Q: How does a binder grip a surface where charged side chains, costly to strip of water, sit among nonpolar ones?

A: It has to replace that water with polar partners while covering the nonpolar parts. Here that surface spans helices and loops of a Streptomyces ANTAR domain-containing protein, and the binder is a nanobody. Every structure and binding effect described is computed, and none is measured.

Q: These are the sequences, numbered sequentially rather than by an antibody scheme.

Target: MHWSTEPARADDVITRVQSVIASKATLEIAKGMIAQYADTTITEAAQLLTAYARQRRLRLTDTVQALVTRGMNPAAVVEAKPRT

Starting nanobody: QVQLVESGGGLAQAGGSLRLSCAASGRTDRFKYMAWFRQPPGKEREFVAAGSRTGRKTYYADSVKGRFTISRDNAKNTVYLQMNSLKPEDTAVYYCAATRGYRIREEEDYDYWGQGTQVTVSS

Predicted complex (target, then binder):
Amino acid sequence: MHWSTEPARADDVITRVQSVIASKATLEIAKGMIAQYADTTITEAAQLLTAYARQRRLRLTDTVQALVTRGMNPAAVVEAKPRT
Amino acid sequence: QVQLVESGGGLAQAGGSLRLSCAASGRTDRFKYMAWFRQPPGKEREFVAAGSRTGRKTYYADSVKGRFTISRDNAKNTVYLQMNSLKPEDTAVYYCAATRGYRIREEEDYDYWGQGTQVTVSS
């Protein structure tokens, strides 16, 4: 992430920094939700999230948004069967 | 190698109680859940109860909720099923099972199985 001193570029940089910070916070919340539901560690929760997204060819950020903002049940991630 | 050994089965009268034990040995460090299944005479094996390694997550089949309790003693690598208010329909071979995964309701979700212990409840 780069900072810019020019007015228009500074607004763009601030927006990108705020978006990255929000995305990281949302990811940490999603990991916490999965870890609590699965009764497991944050590291394992991250692996469950990544595996779910990968197997379904979803972006990780879309999965995280579904969990944190759209009420997706953590069971859908934790208890997901592998796709054939 | 992993071995699961059930004990505590036997004959009980309706309304009575039994406690089943399942001692786990071998490489048990990756078990996420341990569970009890049962196979009634002439029927398919069915889910009874499951518990997570810490005991914080427990699940029960509707037919046993409020009557059966799953618990765990991690120092002994043993899971228990306390069976109260027994009914004749609880008659079955009870199996201990363990999974390294997080799906817990289906027979195919489990990686390891015991040999089973008979529970018979007379009317």
């Amino acid at each position: 992430m780069h900072w810019s001193t020019e007015p228009a570029r500074a607004d763009d940089v601030i927006t990108r920094v705020q978006s990255v910070i929000a995305s990281k916070a949302t990811l940490e919340i999603a990991k916490g939700m999965i870890a609590q539901y699965a009764d497991t560690t944050i590291t394992e929760a991250a692996q469950l999230l990544t595996a779910y997204a990968r197997q379904r060819r979803l972006r990780l950020t879309d999965t995280v948004q579904a969990l944190v903002t759209r009420g997706m049940n953590p069971a859908a991630v934790v208890e997901a069967k592998p796709r054939t | 190698q992993v071995q699961l050994v059930e004990s505590g089965g036997g004959l009980a009268q309706a309304g009575g109680s039994l406690r089943l034990s399942c001692a786990a040995s071998g490489r048990t460090d990756r078990f996420k859940y341990m569970a009890w299944f049962r196979q009634p005479p002439g029927k398919e094996r069915e889910f009874v109860a499951a518990g997570s390694r810490t005991g914080r997550k427990t699940y029960y089949a509707d037919s046993v909720k409020g009557r059966f309790t799953i618990s765990r003693d991690n120092a002994k690598n043993t899971v228990y099923l306390q069976m109260n208010s027994l009914k004749p329909e609880d008659t079955a071979v009870y199996y201990c099972a363990a999974t390294r995964g997080y799906r817990i309701r289906e027979e195919e979700d489990y990686d390891y199985w015991g040999q089973g212990t008979q529970v018979t409840v007379s009317s």

Each design edits the parent, meaning the best nanobody up to that point. Does Y33→D make it stick better?

A: No, predicted binding worsens. Y33, in CDR1, only grazes target A38, yet with aspartate the model cannot place the binder reliably. So faint a contact hardly explains that; the ring may support the neighbouring loops.

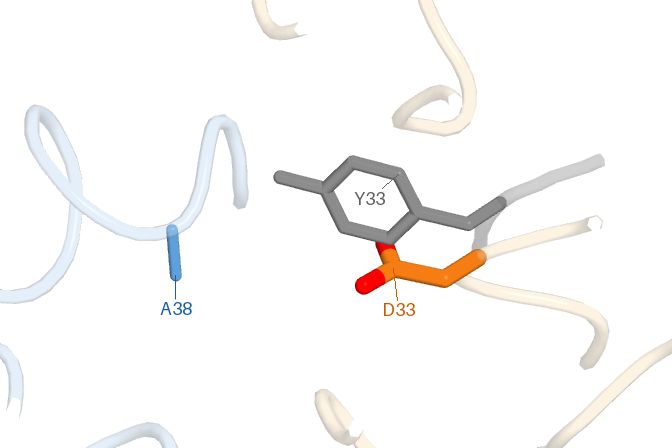
Y33→D near target A38, with the old side chain gray, the new one orange and target residues blue. In every panel, a dashed line is a polar contact in that particular model; some don't hold up in repeat predictions, and the text doesn't count them.

Q: What is the expected outcome of T54→I?

A: Probably diminished binding. T54, in CDR2, rests against target D39 and hydrogen-bonds to it. Isoleucine has no hydroxyl to offer a carboxylate, which may be why the docking becomes uncertain.

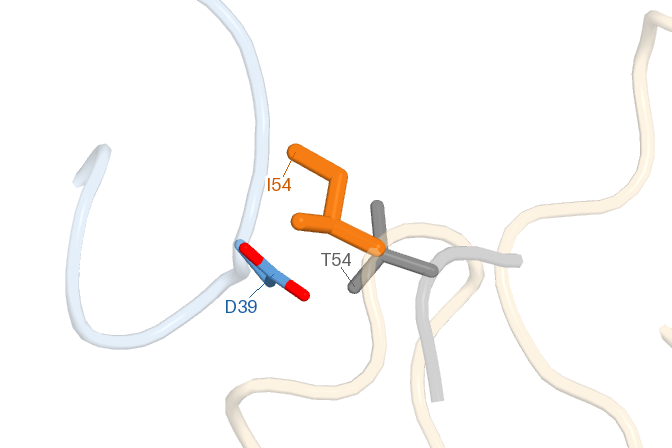
T54→I beside target D39.

Q: How does Y102→W with R103→V change affinity?

A: It is predicted to lower it sharply. In CDR3, Y102 lies against target A38, T40, L48 and V78 and hydrogen-bonds to T40, while R103 lies along target E79 and K81 and bonds to the A80 backbone. A bulkier ring and a short nonpolar side chain leave no dependable complex, though either edit could be responsible.

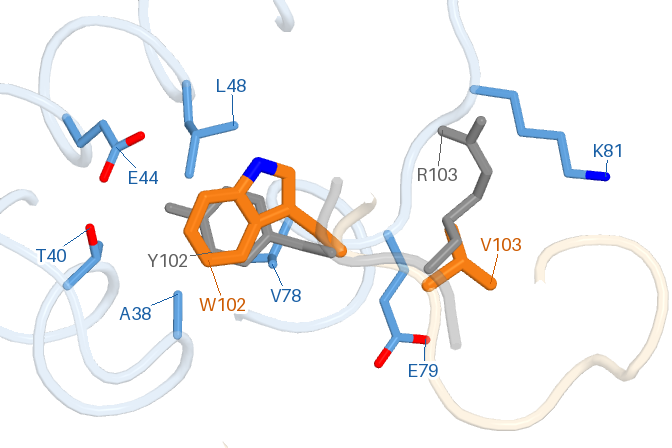
Y102→W and R103→V with target A38, T40, L48, V78, E79 and K81.

Q: Briefly, what does R103→D alone do?

A: It severely erodes predicted binding, and no clear binding mode remains. Aspartate lacks arginine's reach and hydrogen-bond donors, and would bring negative charge near target E79.

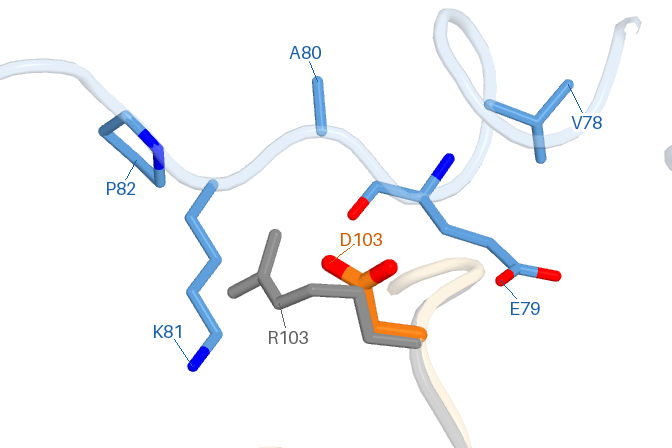
R103→D laid onto the parent's pose, near target E79, A80 and K81.

Q: Which way does binding move with G101→T and I104→V?

A: Upward, in the prediction, so this design becomes the parent. Neither CDR3 position touches the target consistently, before or after, so contacts don't explain it. Replacing flexible glycine might steady the loop, but neither edit can be credited alone.

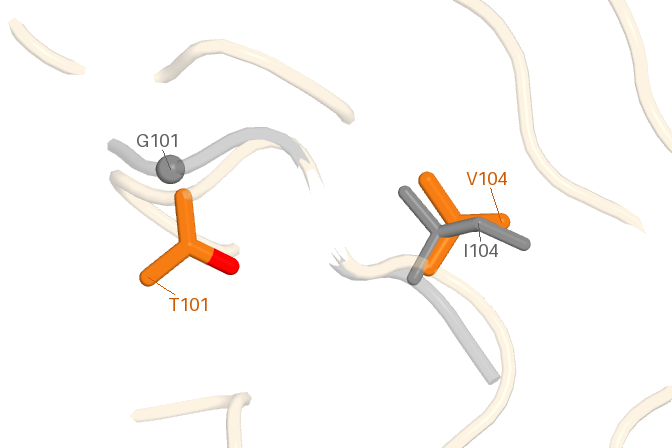
G101→T and I104→V, with no target residue close enough to draw.

Q: True or false: the K57→W variant binds less tightly than the parent.

A: True, it is predicted to bind far less tightly. K57, in CDR2, lightly brushes target Y37 and D39; with tryptophan, the binder finds no convincing placement. A rigid, bulky ring may fit poorly where a flexible positive chain sits near a carboxylate.

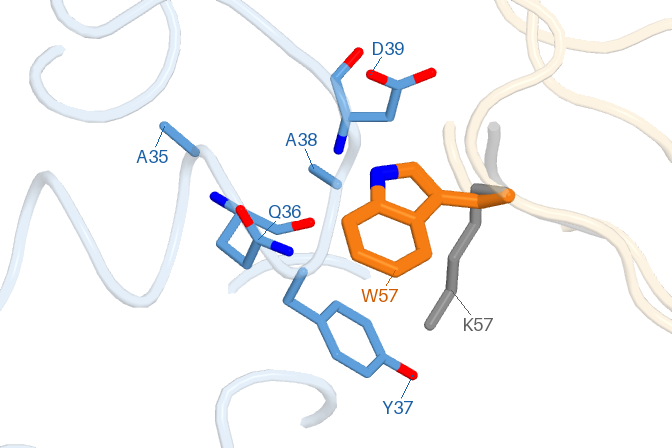
K57→W laid onto the parent's pose, near target Y37, A38 and D39.

Q: Does Y33→F help the binder hold on?

A: Yes, predicted binding improves, and the edit is kept. Phenylalanine skims target A38 just as tyrosine does, so the contacts offer no explanation. Taken with the aspartate result, this suggests the position prefers a ring, and one without a hydroxyl.

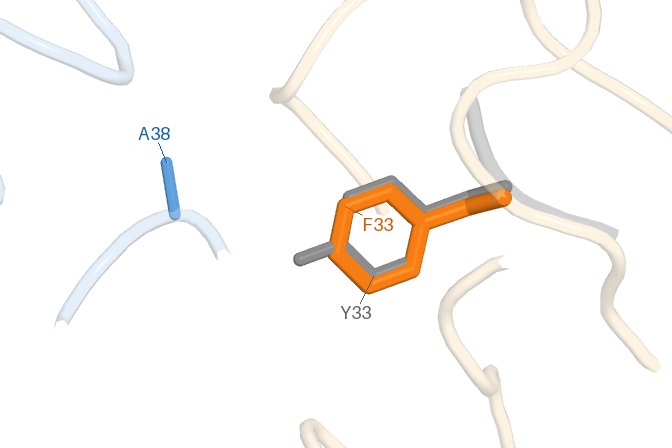
Y33→F near target A38.

Q: What should we expect from S52→N?

A: Probably improved binding, making this the new parent. In CDR2, asparagine keeps serine's hydrogen bond to target D39, though not its close packing. Elsewhere, binder K32 gains a salt bridge to target E44, binder K57 bonds to the target Y37 backbone, and binder Y102 leaves target T40 to hydrogen-bond with E44. The benefit may come from this wider resettling.

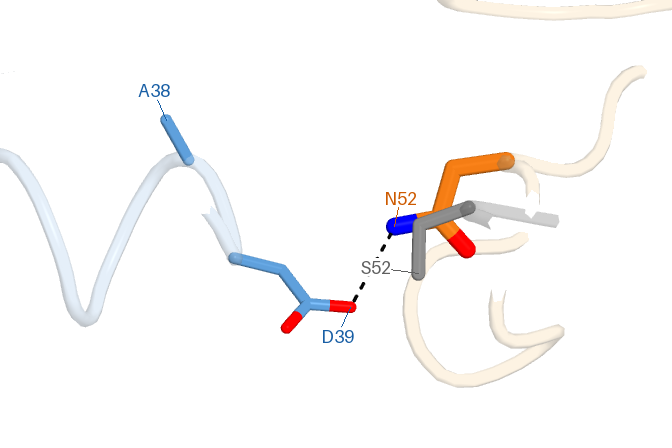
S52→N beside target A38 and D39.

Q: How does Y102→A affect affinity?

A: It is predicted to drop steeply. The parent's tyrosine covers target A38, L48 and V78 and hydrogen-bonds to E44. Alanine's methyl group can do neither job, which likely explains why no trustworthy complex emerges.

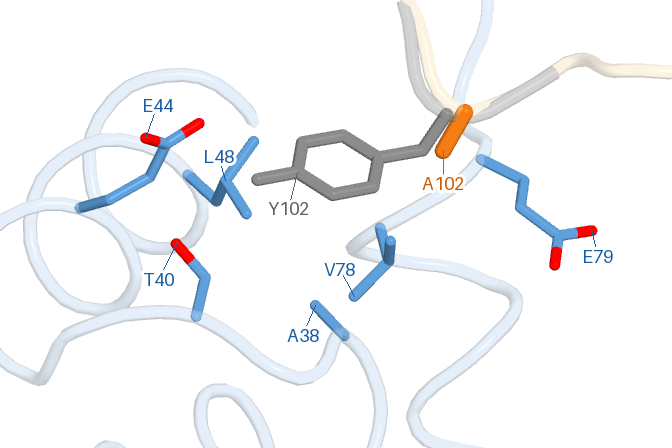
Y102→A laid onto the parent's pose, facing target A38, E44, L48 and V78.

Q: What do T54→R and K57→V do together?

A: They erode predicted binding. R54 still lies against target D39, with a salt bridge replacing threonine's hydrogen bond. V57 loses lysine's bond to the target Y37 backbone and only brushes Y37 and D39. The new charge pair does not rescue the design, but the blame cannot be apportioned.

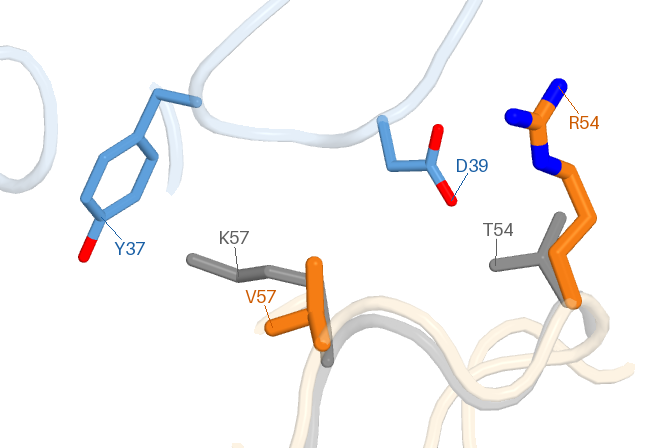
T54→R and K57→V beside target Y37 and D39.

Q: In which direction does F31→V move binding?

A: Nowhere; the prediction stays flat and the parent stands. Neither side chain at this CDR1 position has a lasting target contact. Binder K57 settles against target D39 while binder K32 loses its salt bridge to target E44, suggesting that bridge is dispensable or its loss is offset.

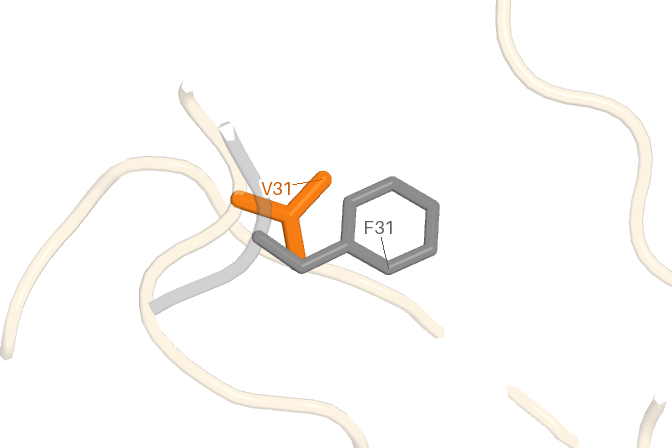
F31→V, with no target residue near enough to show.

Q: True or false: T54→N loosens binding relative to the parent.

A: True, weaker binding is predicted. Asparagine keeps the hydrogen bond to target D39 but loses threonine's snug fit against it. Since isoleucine also does worse, the position seems to need both a donor and a compact shape.

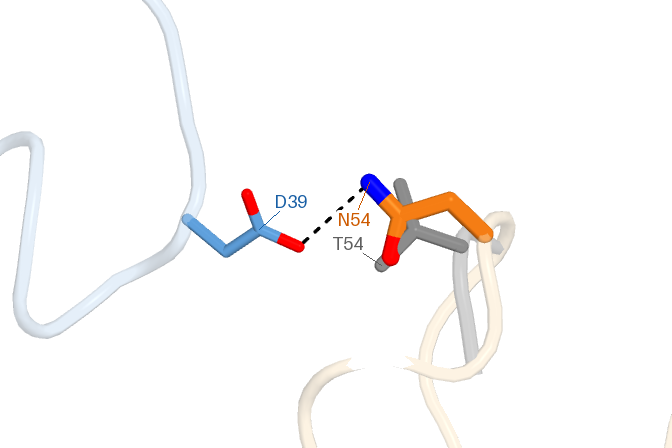
T54→N beside target D39.

Q: Do R53→K and R100→K make the binder stick better?

A: No, predicted binding stays roughly where it is, and neither is kept. These CDR2 and CDR3 positions make no persistent target contact with either side chain, and both edits preserve positive charge.

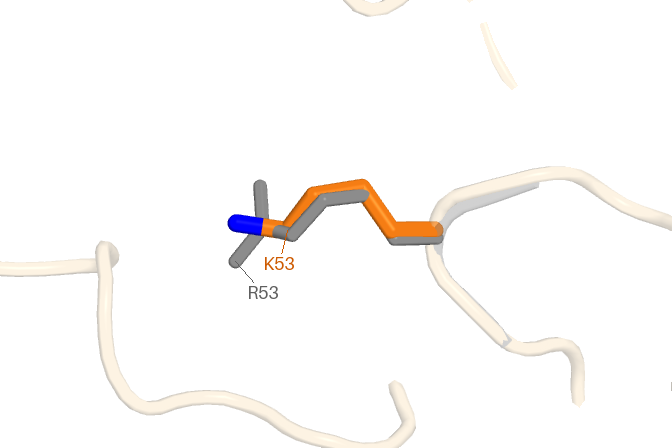
R53→K, with no target residue within drawing range.

Q: What is the likely outcome of R103→N?

A: Greatly diminished binding is expected. The parent's arginine stretches along target E79, A80 and K81 and bonds to the A80 backbone. Asparagine reaches only E79, touching it and bonding to its backbone. Binder D109 gains a salt bridge to target K81 without making up the loss. Aspartate's result therefore probably reflects more than repulsion: arginine's length or positive charge seems to matter.

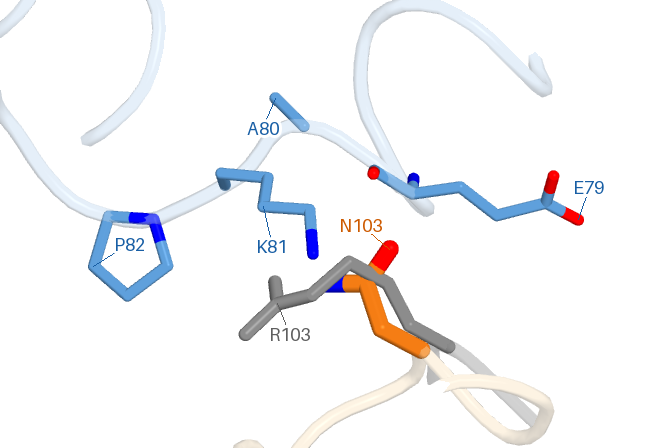
R103→N beside target E79, A80 and K81.

Q: How does pairing F31→V with R53→K change affinity?

A: It probably leaves it about unchanged, so the parent stays. Neither position engages the target steadily before or after, consistent with their other results.

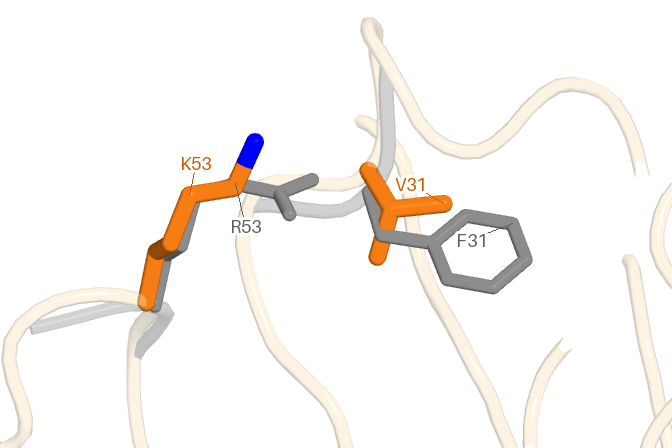
F31→V and R53→K, with no target residue close enough to draw.

Q: What about M34→T with R53→K?

A: They leave predicted binding much as it is, and are not adopted. Threonine is smaller and more polar than the CDR1 methionine, but neither edited position holds a target contact in either design.

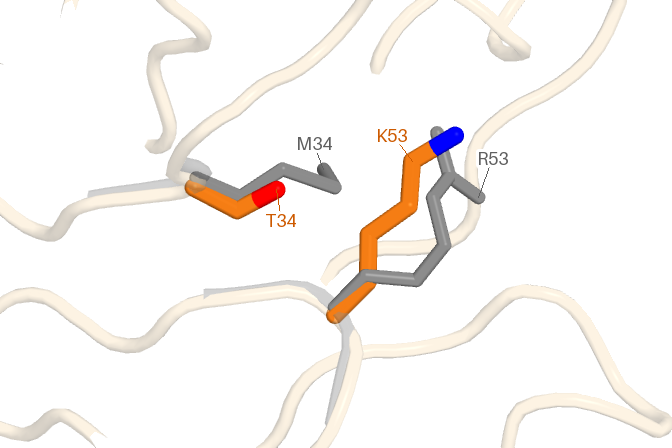
M34→T and R53→K, with no target residue near enough to show.

Q: Which way does binding go with R100→K alone?

A: It stays about level in the prediction, and the parent is retained. Lysine, like arginine, forms no regular target contact here, so the guanidinium group appears unnecessary.

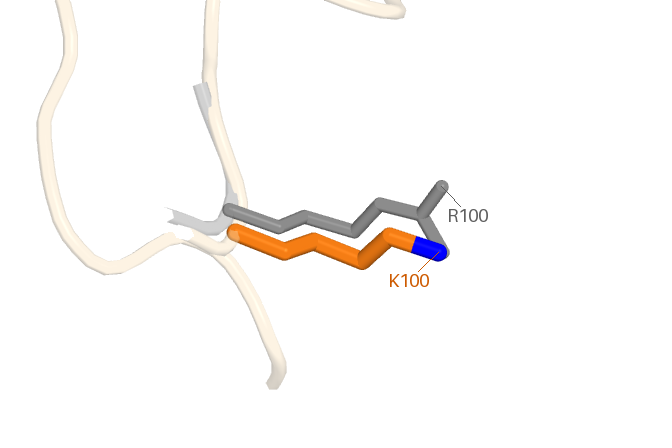
R100→K, with no target residue within drawing range.

Q: Which design is best overall?

A: The one carrying Y33→F, S52→N, G101→T and I104→V. It is predicted to bind far better than the start, with a confidently modelled interface.

Its sequence is: QVQLVESGGGLAQAGGSLRLSCAASGRTDRFKFMAWFRQPPGKEREFVAAGNRTGRKTYYADSVKGRFTISRDNAKNTVYLQMNSLKPEDTAVYYCAATRTYRVREEEDYDYWGQGTQVTVSS

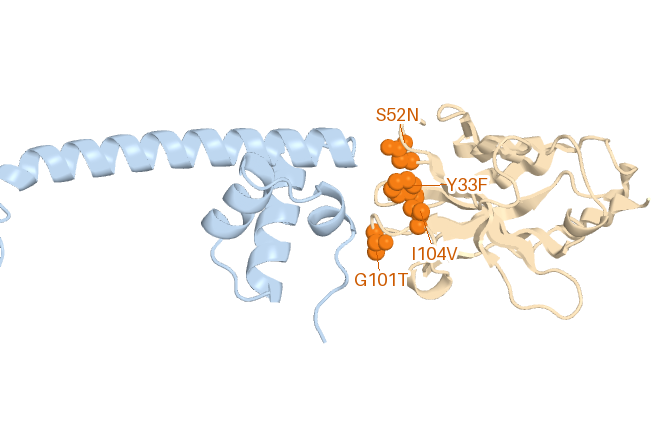
The whole final complex, target pale blue and binder pale orange, with side chains that differ from the start as orange spheres.

Q: What does this target want from a binder?

A: The predictions favor surrounding target D39 with donors from CDR2: N52 and compact T54 for hydrogen bonds, and R56 for a salt bridge, although R56 is never varied. Beside them, binder K57 bonds to the target Y37 backbone.

In CDR3, they favor tyrosine at 102, with its ring over target A38, L48 and V78 and a hydrogen bond to E44, and long, positive arginine at 103, running along target E79 to K81. Binder K32 also pairs with target E44, though that seems less essential. At the margins, phenylalanine at binder position 33 and the T101 and V104 pair are preferred, while positions 31, 34, 53 and 100 tolerate the edits tried.

The predictions argue against shortening binder residues 102 or 103, putting tryptophan at 57, exchanging threonine at 54 for isoleucine or asparagine, and placing aspartate at 33 or 103.